# Side-chain replacements in a minibinder against tRNA(adenine(34)) deaminase

The target is tRNA(adenine(34)) deaminase.

Target sequence: MWLALEEAEKARDKGEVPVGAVMIDSHGDVIARAHNTVETTNDPTNHAEMLCLRKASKSQESWRLLDTTLFVTLEPCPMCVGALLQSRVGRVVWGAPNKQLGADGSWISLLRGSGETKHPYHLSVQVSRNVLEEECSLLLKEFFRRRRAENDNAGSSDVPR

Starting binder sequence: GDDDEIEAQVERIRRVLMRNVRKAIKEGSVDQLRDLIITGALAMKERGKKAKGLAFLDEVKAEGPGFAAFFKSPELQASLANFKASQ

In silico complex, binder last:
């Protein structure tokens, strides 16, 4: 998580919503790291998780990322959860809750879904929650506090991506 | 110099992680504790401070002799073994 938090700080320094991610293999070696680049790339899918998945799949020469662990500073949204499950990621570890759009219970339970939200092919994903939560949350709070001060008339309250 | 800055970062990381470790132990969260240990080990390794990563693990183990059963989790033991083998 600390390395993911450092990636989030890189996003902050670029004016991006400060979300970072790091993927490790079964040996504990880092195989991908990324941060949010939605604004810089004009691509709504360029979340930290998505960039990590693409980098890891390329370096591992496989779209299946078995026995990997993704650390992400923010509870993943439904888009990223869909991609994580498609990729067969072994474990997901997140820091701060995404109260508006989190897909691990905050908005919807899709990562560890049940009944109608149960994933048909990847049921074994393990989830660890609230790791370095205070540190991850503080980075987001400070970013949106600063943006709100800069854009008072817009009334902007952008949700972390 | 640069070594002094790296040592200051390592000490800051250790303090923050140990606060979170104590919280995870109080809450009984095996998952959080495992991932805090992995977090610290990776952060120290990326700074070329593998010995500090092992020392951090020893500090976590020392937080409570009564927590020996807490560390008996097969999942936690597997993760620790994989980490040690990768050093």
């Amino acid at each position: 998580m600390w390395l993911a938090l450092e990636e989030a700080e890189k996003a902050r320094d670029k004016g991006e919503v400060p979300v970072g991610a790091v993927m490790i293999d079964s040996h504990g070696d880092v195989i991908a790291r990324a941060h949010n680049t939605v604004e810089t790339t004009n691509d709504p899918t360029n979340h930290a998780e998505m960039l990590c998945l693409r980098k890891a799949s390329k370096s591992q020469e496989s779209w299946r990322l078995l026995d990997t662990t993704l650390f992400v500073t923010l509870e993943p949204c439904p888009m990223c959860v869909g991609a994580l499950l498609q990729s067969r990621v072994g474990r997901v570890v997140w820091g701060a809750p995404n109260k508006q759009l989190g897909a691990d219970g905050s908005w919807i339970s899709l990562l560890r879904g049940s009944g109608e939200t149960k994933h048909p092919y990847h049921l074994s994903v393990q989830v660890s929650r609230n790791v370095l939560e205070e540190e991850c949350s503080l980075l987001l709070k400070e970013f949106f506090r600063r943006r709100r001060a800069e854009n008072d008339n817009a009334g902007s309250s952008d949700v972390p991506r | 110099g640069d070594d002094d800055e790296i040592e200051a970062q390592v000490e800051r990381i250790r303090r923050v992680l140990m606060r979170n470790v104590r919280k995870a132990i109080k809450e009984g969260s095996v998952d959080q504790l495992r991932d805090l240990i992995i977090t610290g080990a990776l952060a120290m390794k990326e700074r070329g401070k593998k010995a500090k990563g092992l020392a951090f693990l020893d500090e976590v183990k020392a937080e409570g002799p009564g927590f020996a059963a807490f560390f008996k989790s097969p999942e936690l033991q597997a993760s620790l073994a994989n980490f040690k083998a990768s050093q």

All structures and outcomes are computed rather than measured, with each effect judged by how a mutant's predicted interface scores against that of the best design so far, the current lead.

## 1. Mutant T39S

T39S scores about level with the starting design, which remains the current lead. Like threonine, serine in binder helix 2 hydrogen-bonds to the backbone of target Met1, although packing against target Trp2 is lost. The shared hydroxyl may explain the tolerance.

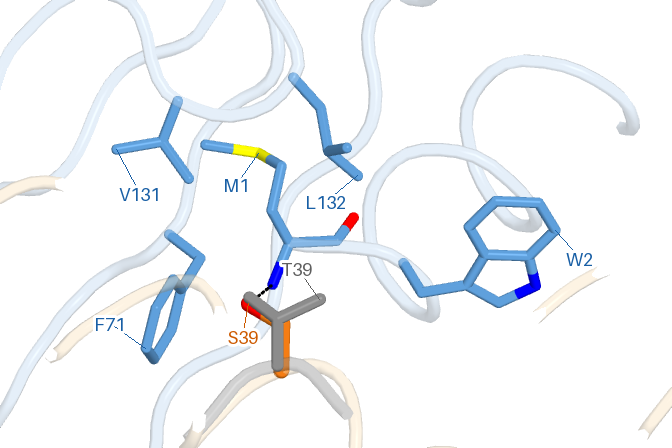
T39S is shown with the old side chain in gray, the new one in orange, and target residues including Met1 and Trp2 in blue. Throughout, dashed lines are the polar contacts of just the one model drawn; a bond that most other predictions lack is treated as absent in the text.

## 2. Mutant G53F

With G53F the binder is more likely to bind, by the model, and this mutant becomes the current lead. Neither residue at this helix 3 position makes steady contact with the target, so the effect is presumably indirect. Elsewhere, binder Asn82 gains a hydrogen bond to target Asp29, but binder Leu17 leaves target Leu132 and binder Glu46 nears the like-charged target Glu6.

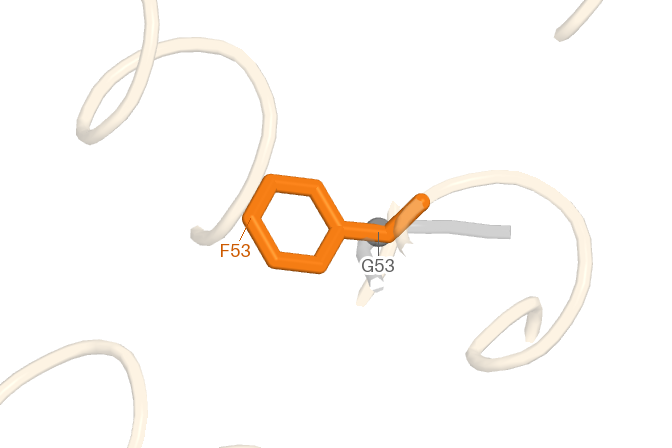
G53F has no target residue close enough to be drawn.

## 3. Mutant D35F, S79F, N82Y

Together, D35F, S79F and N82Y score above the current lead, and all three are carried forward. In helix 2, Phe35 trades aspartate's salt bridge to target Arg91 and hydrogen bond to target Ser128 for packing against both. It also covers target Phe71, Val93 and Val131, a nonpolar patch that plausibly suits a ring. Binder Asp31 takes over the two polar bonds.

In helix 5, Phe79 rests on target Gly28, which serine only grazed. Tyr82 keeps the hydrogen bond to target Asp29 and adds packing there and on target His27. No single replacement can be given the credit.

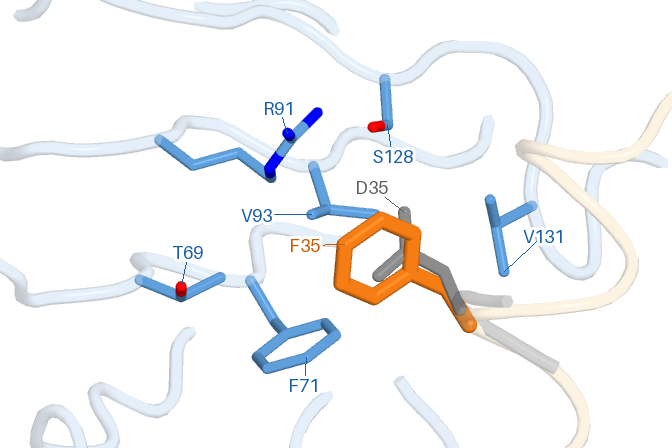
D35F is shown with target Phe71, Arg91, Val93, Ser128 and Val131.

## 4. Mutant F79L

F79L scores below the current lead and is dropped. Binder Phe79 lies against target Gly28, whereas leucine finds no lasting contact. A flat ring probably reaches the exposed glycine backbone more easily.

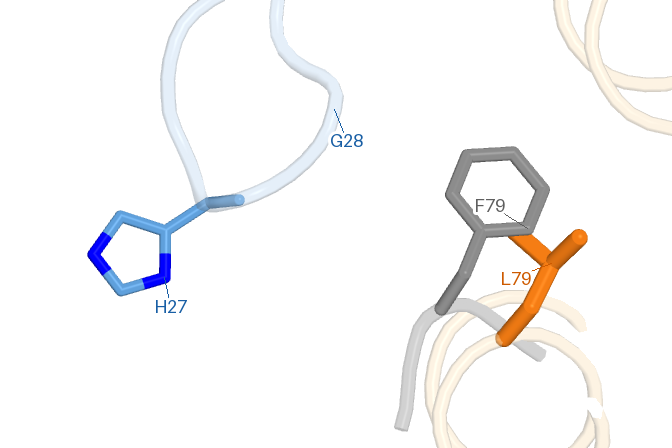
F79L appears beside target His27 and Gly28.

## 5. Mutant F35D, T39D, K61A

Combining F35D, T39D and K61A makes binding far less likely, by the model. Binder Asp35 reclaims target Arg91 and Ser128 from binder Asp31 but does not pack against target Phe71. Binder Asp39 keeps the backbone hydrogen bonds to target Met1 and Trp2, while position 61 has no steady target contact. Placing carboxylates against nonpolar groups may be costly, though the effects cannot be separated.

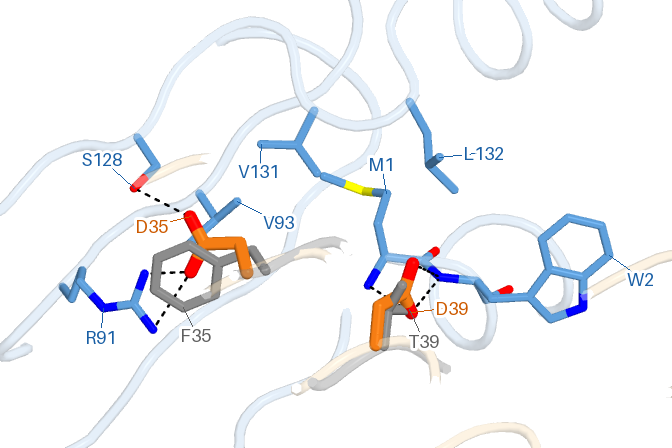
F35D and T39D are shown with target Met1, Trp2, Arg91, Val93 and Ser128.

## 6. Mutant R12H

R12H leaves the modelled likelihood of binding about unchanged and is not kept. Arginine and histidine in helix 1 both lie against target Trp2, suggesting that this contact needs no full positive charge.

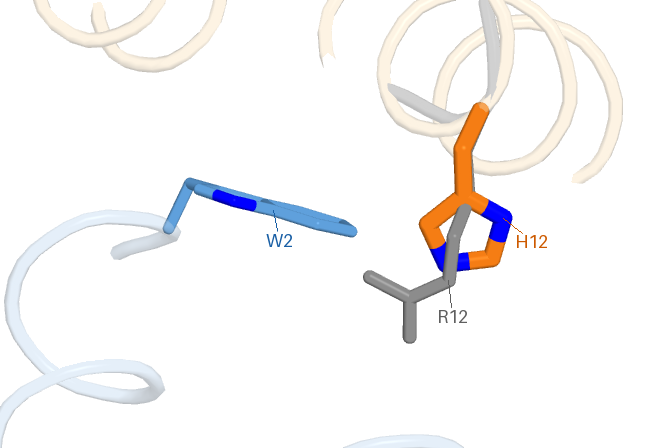
R12H appears next to target Trp2.

## 7. Mutant V16F

The V16F mutant scores far below the current lead. Val16 in helix 1 fits against target Trp2 and Glu135, but with phenylalanine the model cannot place the binder reliably. The ring is probably too large for the space.

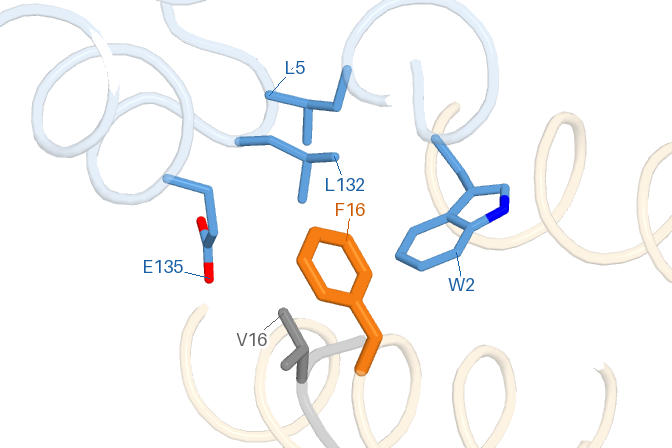
V16F is shown with target Trp2, Leu5, Leu132 and Glu135.

## 8. Mutant L36I, T39V, S86L

By the model, a binder carrying L36I, T39V and S86L is much less likely to bind. Binder Ile36 only skims target Leu132, where leucine packed. Val39, lacking a hydroxyl, still touches target Met1 and Trp2 but loses the hydrogen bonds to their backbone. Leu86, in a binder loop, merely brushes target Asp29. Either helix 2 loss could contribute.

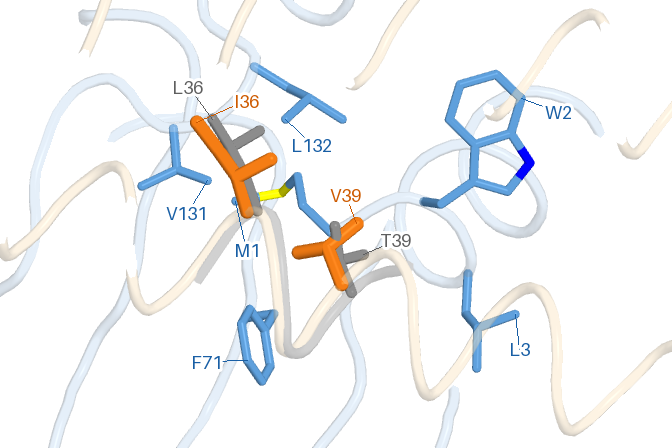
T39V and L36I appear with target Met1, Trp2, Val131 and Leu132.

## 9. Mutant L42V, K45L, Y82F

L42V, K45L and Y82F jointly score far below the current lead, with no dependable predicted complex. In the current lead, target Asp29 receives a salt bridge from binder Lys45 and a hydrogen bond from binder Tyr82, while binder Leu42 makes only light contact. Leucine and phenylalanine cannot supply those polar bonds, a plausible cause that is not isolated here.

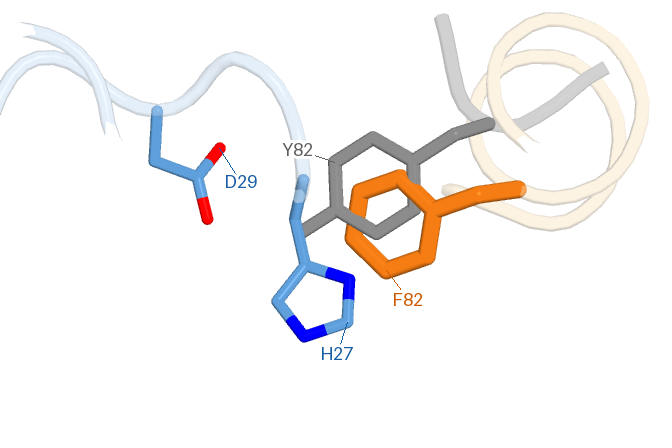
Y82F is shown beside target His27 and Asp29.

## 10. Mutant Q32H

Q32H scores on a par with the current lead, which stays in place. Gln32 in helix 2 lightly touches target Arg129, Asn130 and Val131. Histidine adds a hydrogen bond to the Arg129 backbone, but binder Asp31 stops packing on target Ser128, and the changes may offset each other.

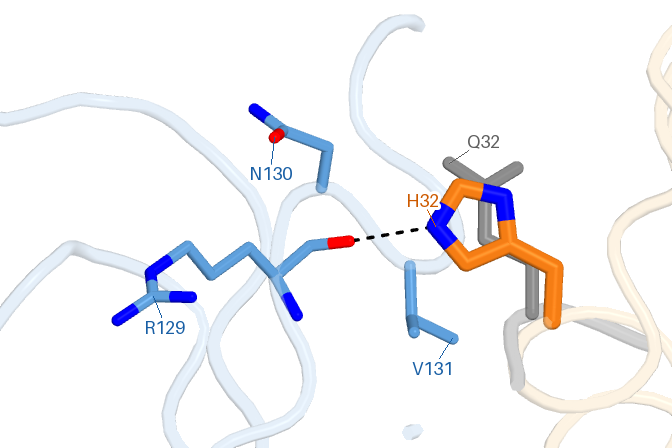
Q32H appears with target Arg129, Asn130 and Val131.

## 11. Mutant L36M

L36M makes the design less likely to bind, by the model. Methionine in helix 2 keeps leucine's contact with target Leu132 and also reaches target Val131. Binder Gln32 gains hydrogen bonds to the target backbone, while binder Asp31 loses its packing on target Ser128. These contacts do not readily explain the decline.

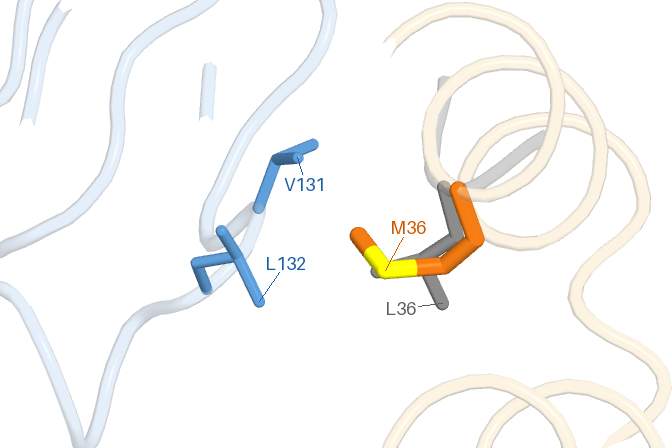
L36M is shown against target Val131 and Leu132.

## 12. Mutant F35H

The model finds F35H about as likely to bind as the current lead, so Phe35 stays. Histidine still covers target Phe71, Val93 and Val131, gives up packing on target Arg91, and hydrogen-bonds to target Ser128. A flat ring, even a polar one, appears to serve here.

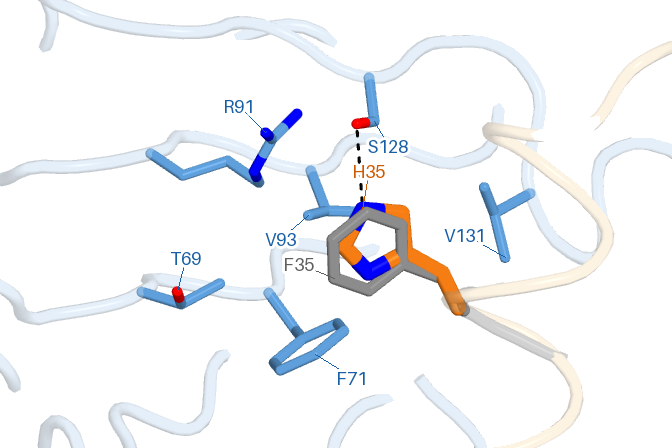
F35H appears with target Phe71, Arg91, Val93, Ser128 and Val131.

## 13. Mutant L36Y

With L36Y the binder scores far below the current lead. Tyrosine adds packing on target Val131 and a hydrogen bond to the backbone of target Leu132. However, binder Thr39 loses its bond to the target Trp2 backbone, and binder Asp31 its packing on target Ser128. Taken with L36M, this suggests that leucine's shape matters more than extra contacts.

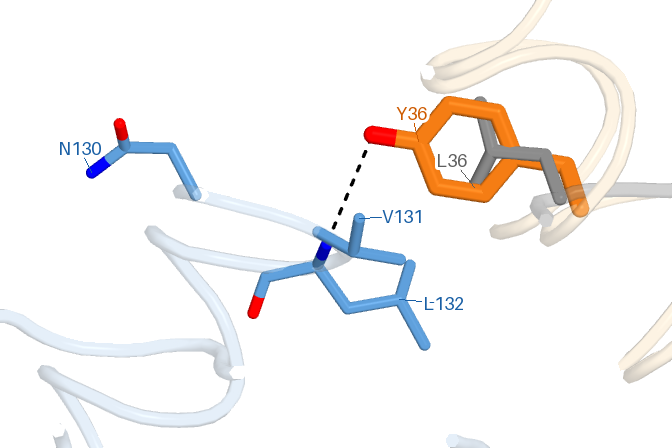
L36Y is shown with target Asn130, Val131 and Leu132.

## 14. Mutant I38G, E46G, Y82H

The mutant with I38G, E46G and Y82H is far less likely to bind, by the model, and its placement is uncertain. It removes binder Ile38's light contact with target Ile24 and Phe71, binder Glu46's salt bridge to target Arg33, and the tyrosine facing target His27 and Asp29. Two glycines may also destabilize helix 2, but the individual effects are unknown.

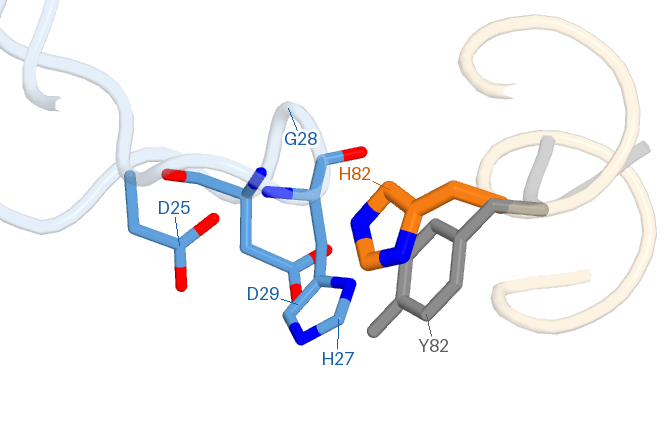
Y82H, laid onto the earlier design's pose, appears with target Asp25, His27, Gly28 and Asp29.

## 15. Mutant D31L

D31L scores far below the current lead. Asp31 in helix 2 forms a salt bridge with target Arg91 and a hydrogen bond with target Ser128, whereas leucine makes neither and hardly reaches Ser128. Binder Leu17 also loses target Leu132. The missing polar bonds are the likeliest cause.

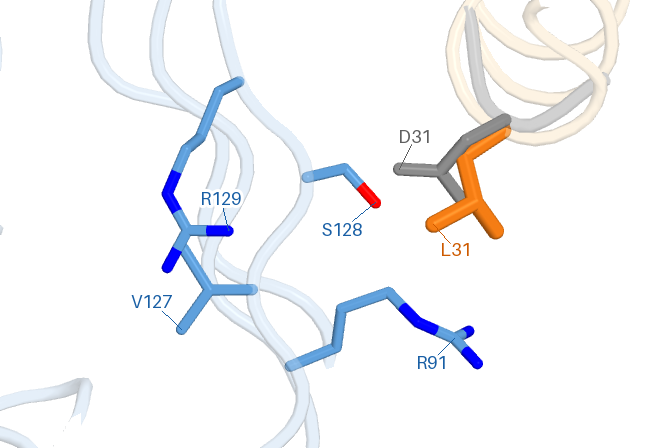
D31L is shown with target Arg91, Val127, Ser128 and Arg129.

## 16. Mutant N20D, D31E, L42Y

Predicted binding becomes far less likely with N20D, D31E and L42Y, and no reliable arrangement emerges. Binder Asn20 hydrogen-bonds to target Glu135, which aspartate would be expected to repel. On the binder's helix 2, Glu31 keeps its charge but is longer, and Tyr42 adds bulk near target Leu3 and Ile24. Any of these could contribute.

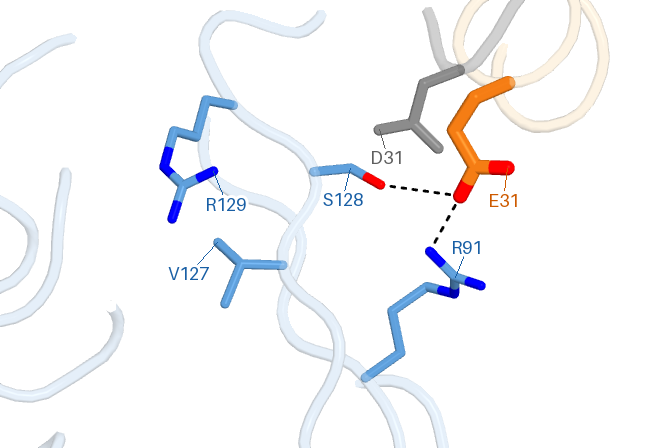
D31E appears with target Arg91, Val127, Ser128 and Arg129.

## 17. Mutant V16D, F35I, Y82L

The combination of V16D, F35I and Y82L scores far below the current lead. Binder Asp16 loses target Trp2 and sits near the like charge of target Glu135. Binder Ile35 retains only target Val93 and Val131, and binder Leu82 loses target Asp29 and just grazes target His27. Repulsion and reduced packing may both play a part.

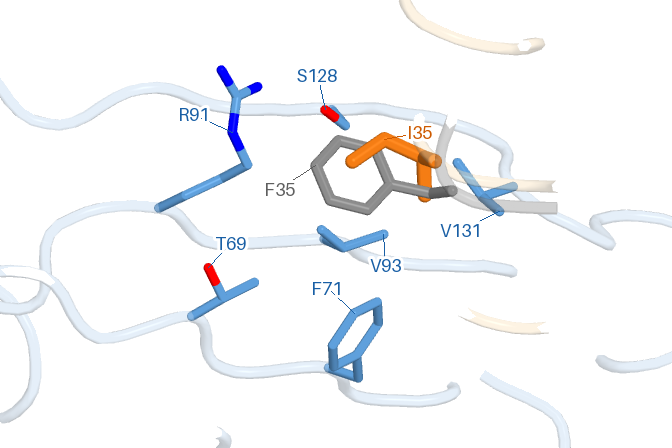
F35I is shown with target Phe71, Arg91, Val93, Ser128 and Val131.

## 18. Mutant N20K

N20K is much less likely to bind, by the model. Asn20 in helix 1 packs against target Leu132 and hydrogen-bonds to target Glu135, while the lysine mutant cannot be positioned with confidence. Although its charge complements Glu135, lysine may be too long for this site.

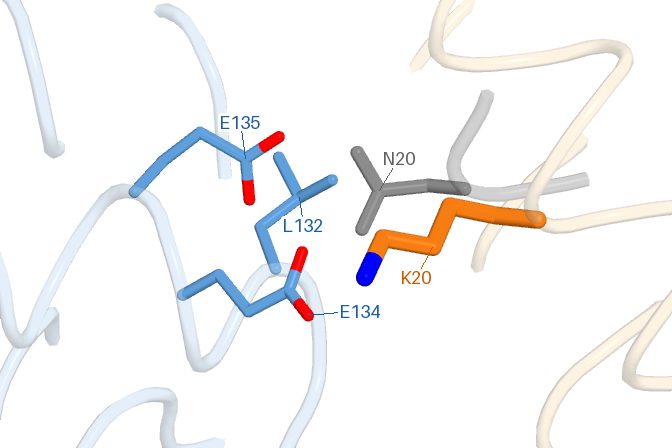
N20K appears with target Leu132, Glu134 and Glu135.

## Final design and predicted preferences

The best design is mutant 3, which carries D35F, G53F, S79F and N82Y. It scores above the starting design, and its interface is predicted with confidence.

Final binder sequence: GDDDEIEAQVERIRRVLMRNVRKAIKEGSVDQLRFLIITGALAMKERGKKAKFLAFLDEVKAEGPGFAAFFKSPELQAFLAYFKASQ

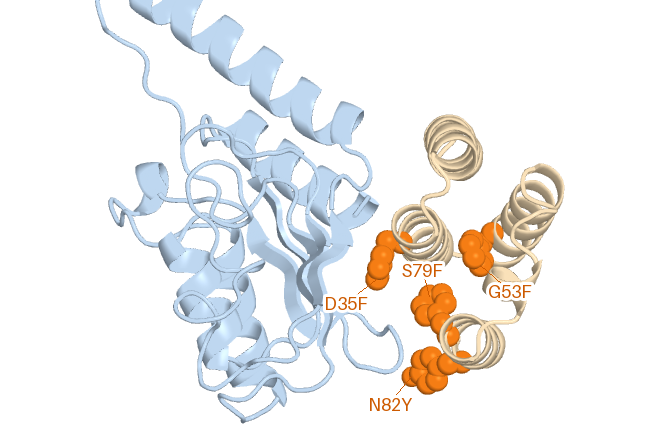
The final complex shows the target in pale blue, the binder in pale orange, and side chains that differ from the start as orange spheres.

On binder helix 1, the predictions favor compact side chains: nonpolar Val16 against target Trp2, and neutral, hydrogen-bonding Asn20 beside target Glu135. On helix 2, they favor Asp31 for target Arg91 and Ser128, a ring at position 35 over target Phe71, Val93 and Val131, Leu36 against target Leu132, and probably a small hydroxyl side chain at position 39. The target loop from His27 to Asp29 is best met by binder Phe79 and, on evidence from combined replacements only, by Tyr82 and Lys45. Binder Phe53 is favored despite lying away from the interface.

The predictions disfavor extra bulk at binder positions 16 and 36, lysine at 20, and leucine at 31 or 79. Less certainly, they also argue against acids at 16, 20, 35 or 39 and glycines within helix 2.